# Mutating a minibinder against a DinB-like protein

The surface that the binder covered was a mostly helical face of a DinB-like domain-containing protein from Chloroflexota. It offered small and hydrophobic side chains, with charged residues and a stretch of loop alongside.

Target: MSRQEIVDTLRALPGEIEALVRDLDEEALRRRPAPDQWSIKEVCAHLRDSLEIDGERIRRMLEEDEPSISSYDQEALAREGNYQSVSMPLVLTALRAFSGGNAYVLEGLSEEQWQRGGRHEERGPISVGGYAEQQAEHVRAHLEQIRGLRPAPGR

Starting minibinder, 63 residues: KLSKKMREFLKVQRLFFQFVRKFNRLHRRSKGDNDDDDDDDEFFVDFMESLWKFIMKFLNTKR

A model of the two together, with the target as the first chain:
Amino acid sequence: MSRQEIVDTLRALPGEIEALVRDLDEEALRRRPAPDQWSIKEVCAHLRDSLEIDGERIRRMLEEDEPSISSYDQEALAREGNYQSVSMPLVLTALRAFSGGNAYVLEGLSEEQWQRGGRHEERGPISVGGYAEQQAEHVRAHLEQIRGLRPAPGR
Amino acid sequence: KLSKKMREFLKVQRLFFQFVRKFNRLHRRSKGDNDDDDDDDEFFVDFMESLWKFIMKFLNTKR
Repeated sequence: MSRQEIVDTLRALPGEIEALVRDLDEEALRRRPAPDQWSIKEVCAHLRDSLEIDGERIRRMLEEDEPSISSYDQEALAREGNYQSVSMPLVLTALRAFSGGNAYVLEGLSEEQWQRGGRHEERGPISVGGYAEQQAEHVRAHLEQIRGLRPAPGR
Repeated sequence: KLSKKMREFLKVQRLFFQFVRKFNRLHRRSKGDNDDDDDDDEFFVDFMESLWKFIMKFLNTKR
């Protein structure tokens, strides 16, 4: 994935989420397809928190020399964040800030900054560019997940 | 090496993200009033969007 494709994916995300959820009521937003699977609302809240973490990690790779990047527990964040109770307008506002801000940073980097590295506890060496690509892939995967969670058209 | 403009942007971005996170926590904790929360959410959303737009506009006009 090119830098521009990554940037475009992050910039488009808030508008794509808004389009997917604007016609949904609270019941549709909170519906879990199975007890151990996230609802649309939970996926959106997860994306918000993921993008904040992604921005912080990229910032560290740009400001620190080979920072150590810890794993985080997505299920613990979801439990502590009460993802089924979030306000969708506030989630969308946060997505605009985090995703738009991350895109702005990435677009403005030099090639040398794009290549700056860090060490992920589980994945090993990673660059800003490699992490940014992973961020965009994660965003696209969750957009598809949300599309699949939408209610079927009437009949 | 980061440019001066990029270092300033990253500082402002970090403070804004901390601010958004704190407001999201306080909103969840205070939710429980029987009043319609849509008006409160709309006001807060408009404020946060305006603040972010101002920050980005200000940073883009700095040299």

All structures and binding outcomes here were computed from models, not measured. Each round mutated the template, meaning the best design so far. The first template was the starting design, which could not be placed on the target with confidence.

## Round 1: F44L

F44L, in the binder's second helix, had a neutral influence on predicted binding. Trading the aromatic ring for a smaller hydrophobic group left the pose uncertain, so there were no dependable contacts to compare. The template stayed.

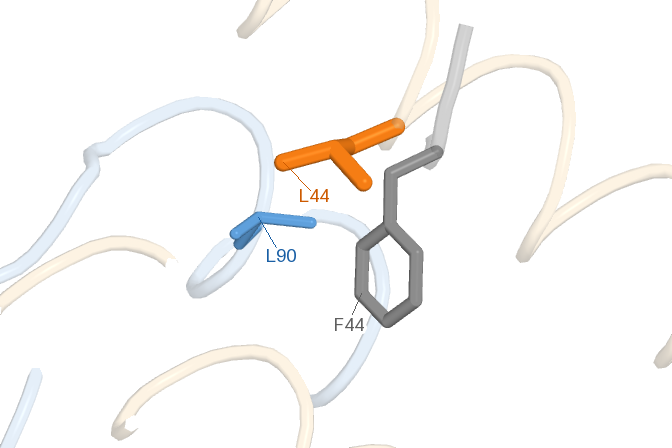
F44L near target L90, with the old side chain gray, the new one orange and target residues blue. Only one of the repeated predictions is pictured each time, with dashes for its possible hydrogen bonds; some don't hold up in repeat predictions, and the text doesn't count them.

## Round 2: F17M

For F17M, predicted binding moved in neither direction. Flexible methionine replaced a ring in the first helix, but neither version docked convincingly, so this said little about the position. It was not kept.

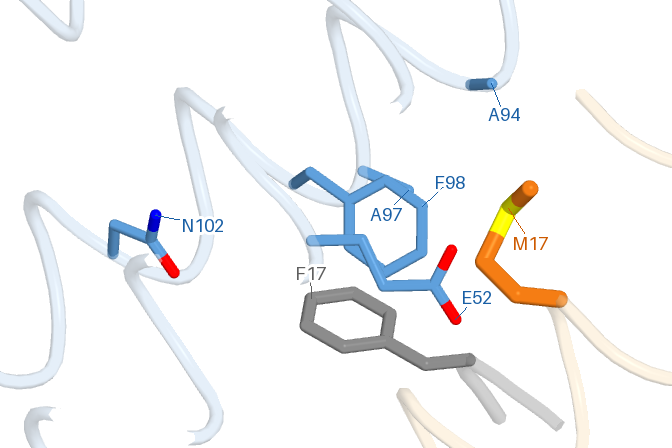
F17M with target E52, A97 and F98.

## Round 3: D41S+M48T

The D41S+M48T variant looked neither better nor worse than the template in the predictions. Two small polar side chains in the second helix left the placement unresolved, and both were dropped.

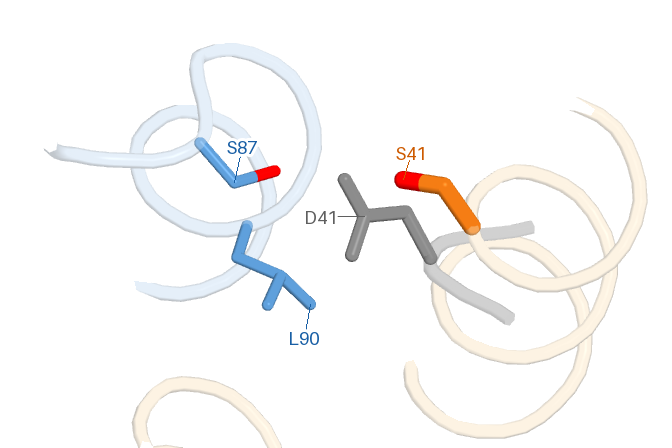
D41S with target S87 and L90.

## Round 4: R7L+H27W+N60K

As far as predicted binding went, R7L+H27W+N60K was highly beneficial, and it became the template. A definite pose emerged. In the first helix, W27 lay against target S87 and L90, and L7 grazed target E63. K60, in the second helix, made no lasting contact. Tryptophan's broad ring plausibly anchored the binder at the target's loop, although no mutation here was tested alone.

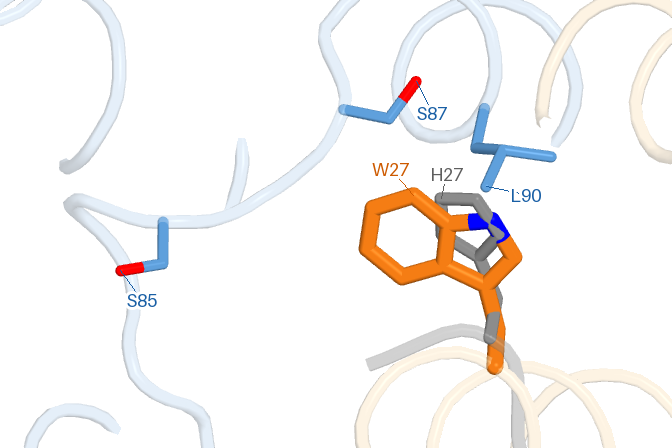
H27W with target S85, S87 and L90.

## Round 5: F17L+R28M+V45I

Honestly, F17L+R28M+V45I looked like a large step backward in predicted binding. In the template, F17 rested on target E52, G55 and F98, R28 on target N82, and V45 on target P89 and L90. The variant had no dependable pose and was discarded. Losing the ring beside target F98 may have mattered, but all three mutations disturbed contacts.

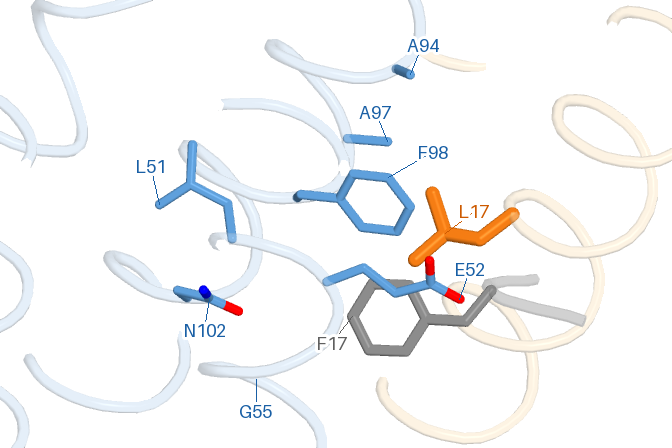
F17L with target E52, G55 and F98.

## Round 6: F9I+R21V+V45F

It seemed that F9I+R21V+V45F left predicted affinity far lower. Binder F9 had covered target G101, Y104 and V105, while R21 formed a salt bridge with target E52, which valine could not make. Phenylalanine at 45 may also have crowded target P89 and L90. The pose became uncertain, with no single culprit identifiable.

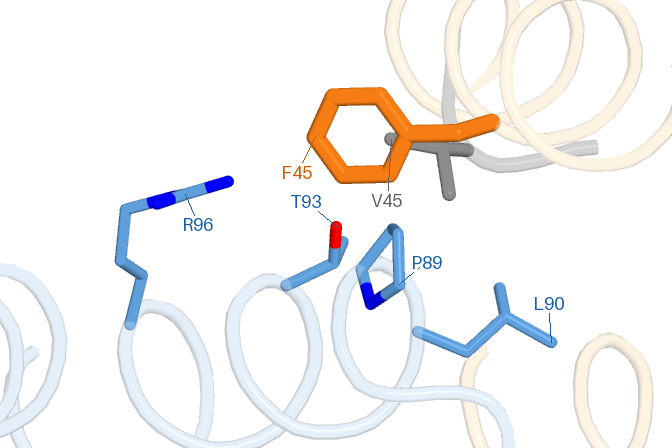
V45F with target P89, L90 and T93.

## Round 7: Q13M+D39K

Q13M+D39K strongly disfavored binding in the model, and the pose was lost. Binder Q13, in the first helix, had hydrogen-bonded to target N102, whereas D39 had no persistent partner. Methionine lacks glutamine's amide, making that bond the likelier explanation, though the charge reversal at 39 could have contributed.

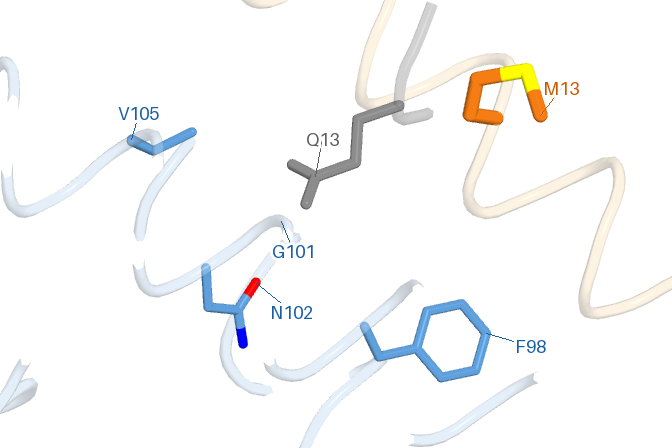
Q13M with target F98, G101, N102 and V105.

## Round 8: L2I+V20A+M56F

For L2I+V20A+M56F, predicted binding went downward. The binder shifted: residue 2, in the N-terminal loop, left target L62 and Q113 for Y104, V105, G108 and L109, with a backbone hydrogen bond to G108. A20 lost valine's contact with target F98 and only brushed L90, while F56 lost methionine's light touch on target Y104. Binder M6 also left target V105 and G108. The new contacts apparently did not repay these losses, and the template stayed.

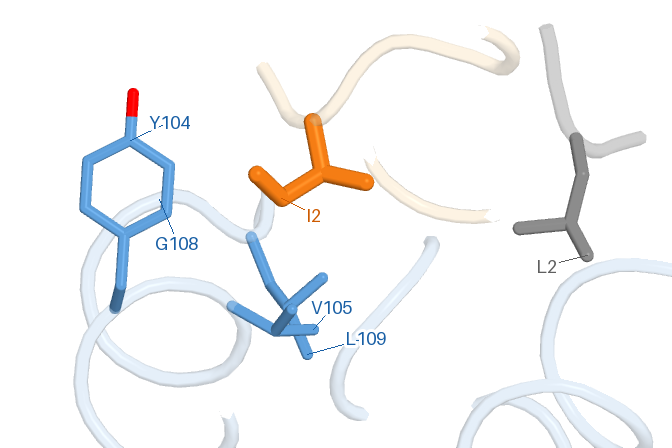
L2I with target Y104, V105, G108 and L109, the old binder laid onto the new pose.

## Round 9: K60T

The K60T variant looked like a better binder in the predictions and became the template. Lysine had found no steady partner, but threonine settled against target Y104, and binder L7 pressed more fully on target E63. A short, branched side chain probably suited the tyrosine ring better than a long, mobile, charged one.

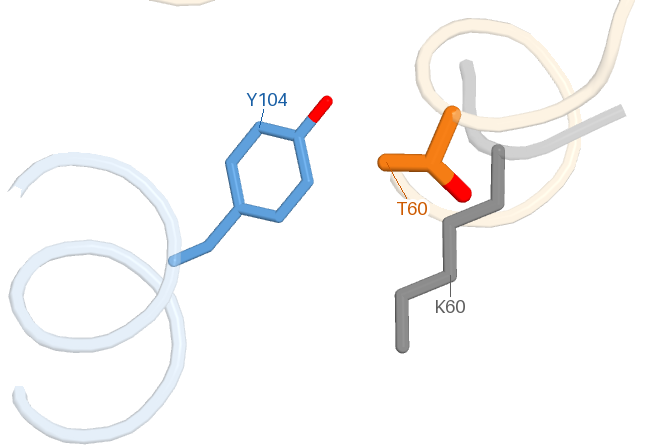
K60T with target Y104.

## Round 10: K5R+F16M+W52F

For predicted binding, K5R+F16M+W52F was highly detrimental. Binder K5 had only skimmed target Y104, but F16 covered target A97 and F98, and W52 covered target A97 and G101. Alanine and glycine leave room for broad rings to lie close to a helix, so reducing that cover may explain why the pose dissolved.

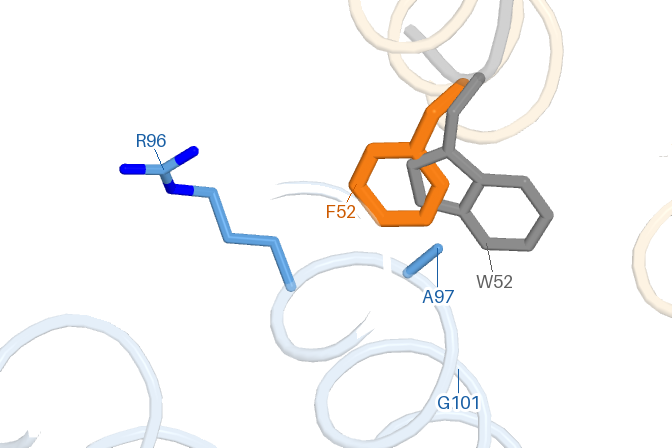
W52F with target R96, A97 and G101.

## Round 11: L2Y+F16R+V45I

The L2Y+F16R+V45I mutant looked like a major predicted setback, with no reliable pose. Arginine put a charge where F16 had met the nonpolar A97 and F98 of the target. Larger residues also replaced L2, beside target L62 and Q113, and V45, beside target P89 and L90. Any of these could have spoiled the fit.

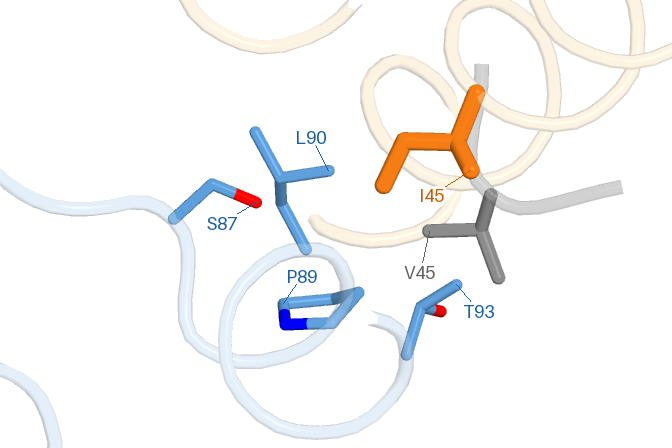
V45I with target S87, P89, L90 and T93.

## Round 12: L2E+M56L

L2E+M56L appeared to leave predicted affinity much lower, and the placement became uncertain. Glutamate replaced the leucine touching target L62 and Q113, potentially bringing a like charge near target E63. Binder M56, by then resting on target Y104, was also lost, so the cause remained ambiguous.

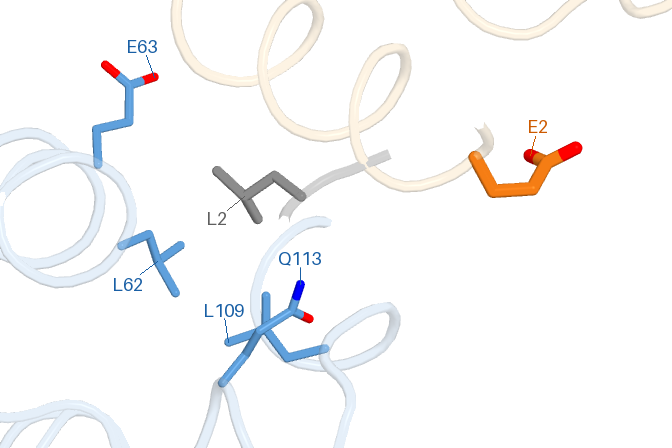
L2E with target L62, E63, L109 and Q113, the variant laid onto the earlier pose.

## Round 13: L2R

L2R alone strongly disfavored predicted binding, leaving no trustworthy pose. This isolated the leucine that had met target L62 and Q113. Designs with either charge, tyrosine or even isoleucine here had all fared worse, suggesting that the site suited leucine's shape as well as its hydrophobicity.

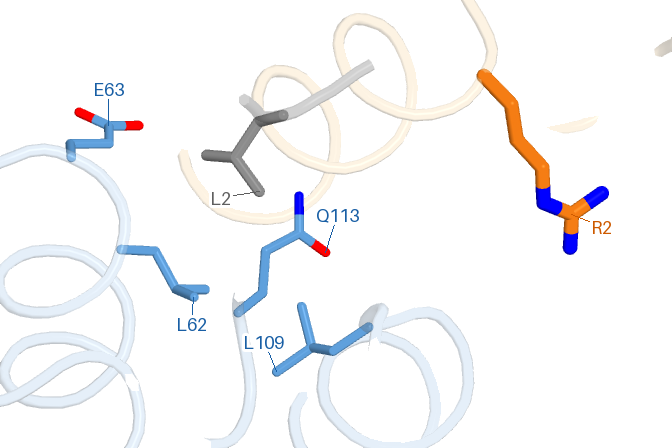
L2R with target L62, E63, L109 and Q113, the variant laid onto the earlier pose.

## Round 14: F23A+L59F

With F23A+L59F, predicted binding went upward, and the pair entered the template. Binder L59 had only grazed target Y104, whereas F59 hydrogen-bonded to it through its own backbone. A23 gave up phenylalanine's contact with target L90. Binder L7 also lost its packing against target E63, and R28 its contacts with target E80 and G81. Better seating of the second helix's end may have helped, but the contacts did not fully explain the gain or separate the mutations.

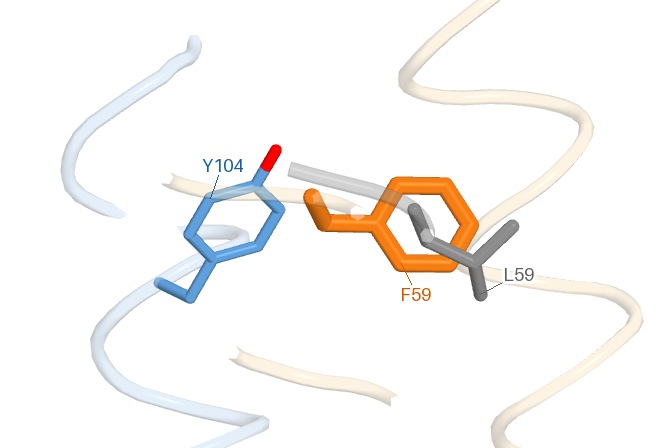
L59F with target Y104.

## Round 15: D41E

The D41E variant was predicted to bind about as well as the template and was not kept. Glutamate preserved aspartate's hydrogen bond to target S87 and added packing against S87 and P89. Either acid apparently served, with the extra reach bringing no clear benefit.

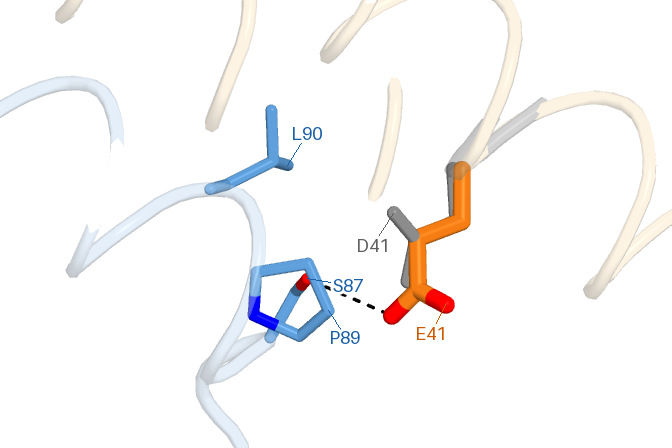
D41E with target S87, P89 and L90.

## Round 16: N24T

In the model, N24T was highly detrimental to binding. Asparagine, in the first helix, had lightly touched target R48 and L90; threonine kept only the latter. Binder R14 lost packing against target E56 and R59, and F16 against target F98, despite gains elsewhere such as a hydrogen bond from binder E49 to target T93. Threonine's branching may have disturbed the helix, since the local contacts hardly explained so large a drop.

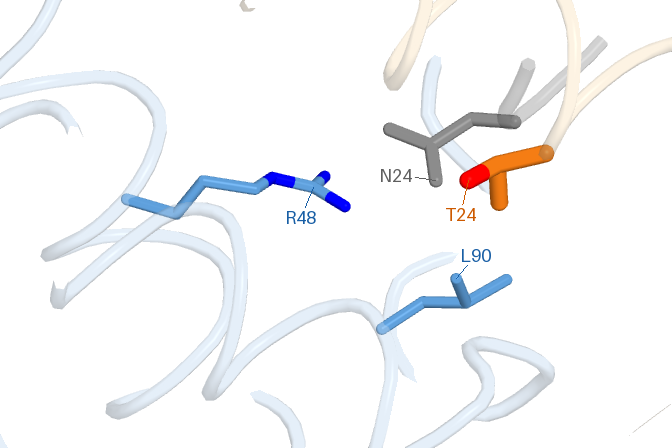
N24T with target R48 and L90.

## Round 17: K1S+Q13M+M48I

K1S+Q13M+M48I looked like a long step backward in predicted binding, and the pose shifted. S1 lost lysine's backbone hydrogen bond to target Q113. M13 traded the bond to target N102 for packing against A97 and F98, while I48 moved from methionine's place on target T93 and A94 to L90. Binder L2 also left target L62. As in round 7, Q13M accompanied a large decline, hinting that the amide mattered without proving it.

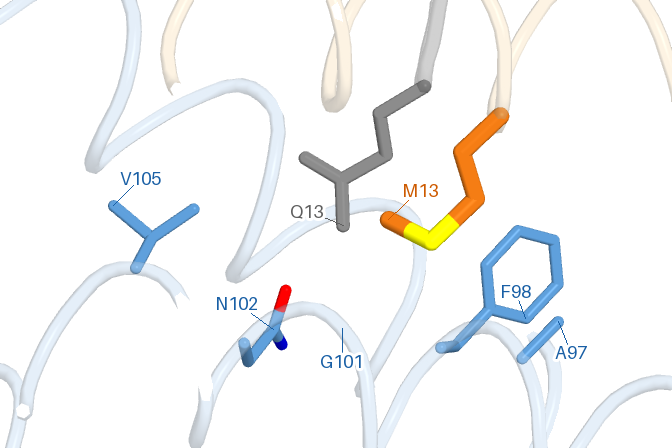
Q13M with target A97, F98 and N102.

## Round 18: F16K+D41Y+F59I

It seemed that F16K+D41Y+F59I left modelled affinity far lower, with no settled pose. Lysine put a charge where F16 had covered target A97 and F98. Bulky tyrosine replaced the aspartate bonded to target S87, and isoleucine replaced the residue whose backbone bonded to target Y104. Each was a plausible cause, and none was kept.

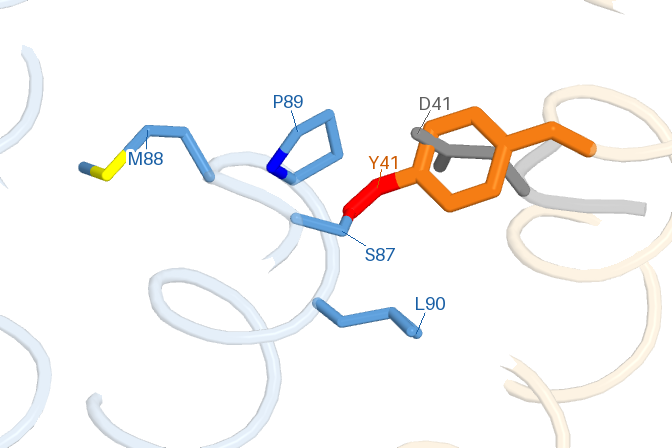
D41Y with target S87, P89 and L90.

## The final design

The best design came from round 14 and carried R7L+F23A+H27W+L59F+N60T relative to the start. It had a confidently modelled interface and was predicted to bind far better than the starting design.

Final sequence: KLSKKMLEFLKVQRLFFQFVRKANRLWRRSKGDNDDDDDDDEFFVDFMESLWKFIMKFFTTKR

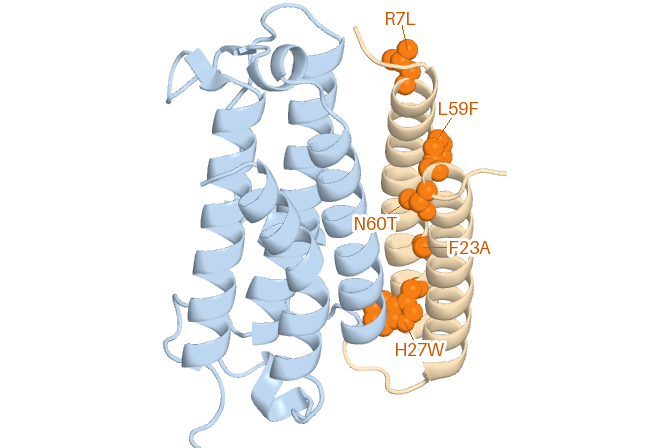
The final complex, with the target pale blue, the binder pale orange and side chains that differ from the start as orange spheres.

## What this target wants from a binder

The predictions favored broad hydrophobic cover along the target helix running from P89 to V105. Binder F9, F16, F17 and W52 supplied aromatic rings around target A97, F98 and G101, supported by V20, V45 and M48. Toward one end, binder W27 covered the target's S85 to L90 stretch. Toward the other, the models favored leucine at binder position 2 against target L62, and threonine at 60, alongside M56 and F59, against target Y104.

The favored polar contacts were binder Q13 with target N102, binder R14 and R21 with target E56 and E52 respectively, and either acid at binder position 41 with target S87.

The predictions argued most directly against L2R and N24T. Less certainly, because the mutations came in groups, they argued against shrinking or charging the central aromatics, enlarging V45, or removing Q13's amide.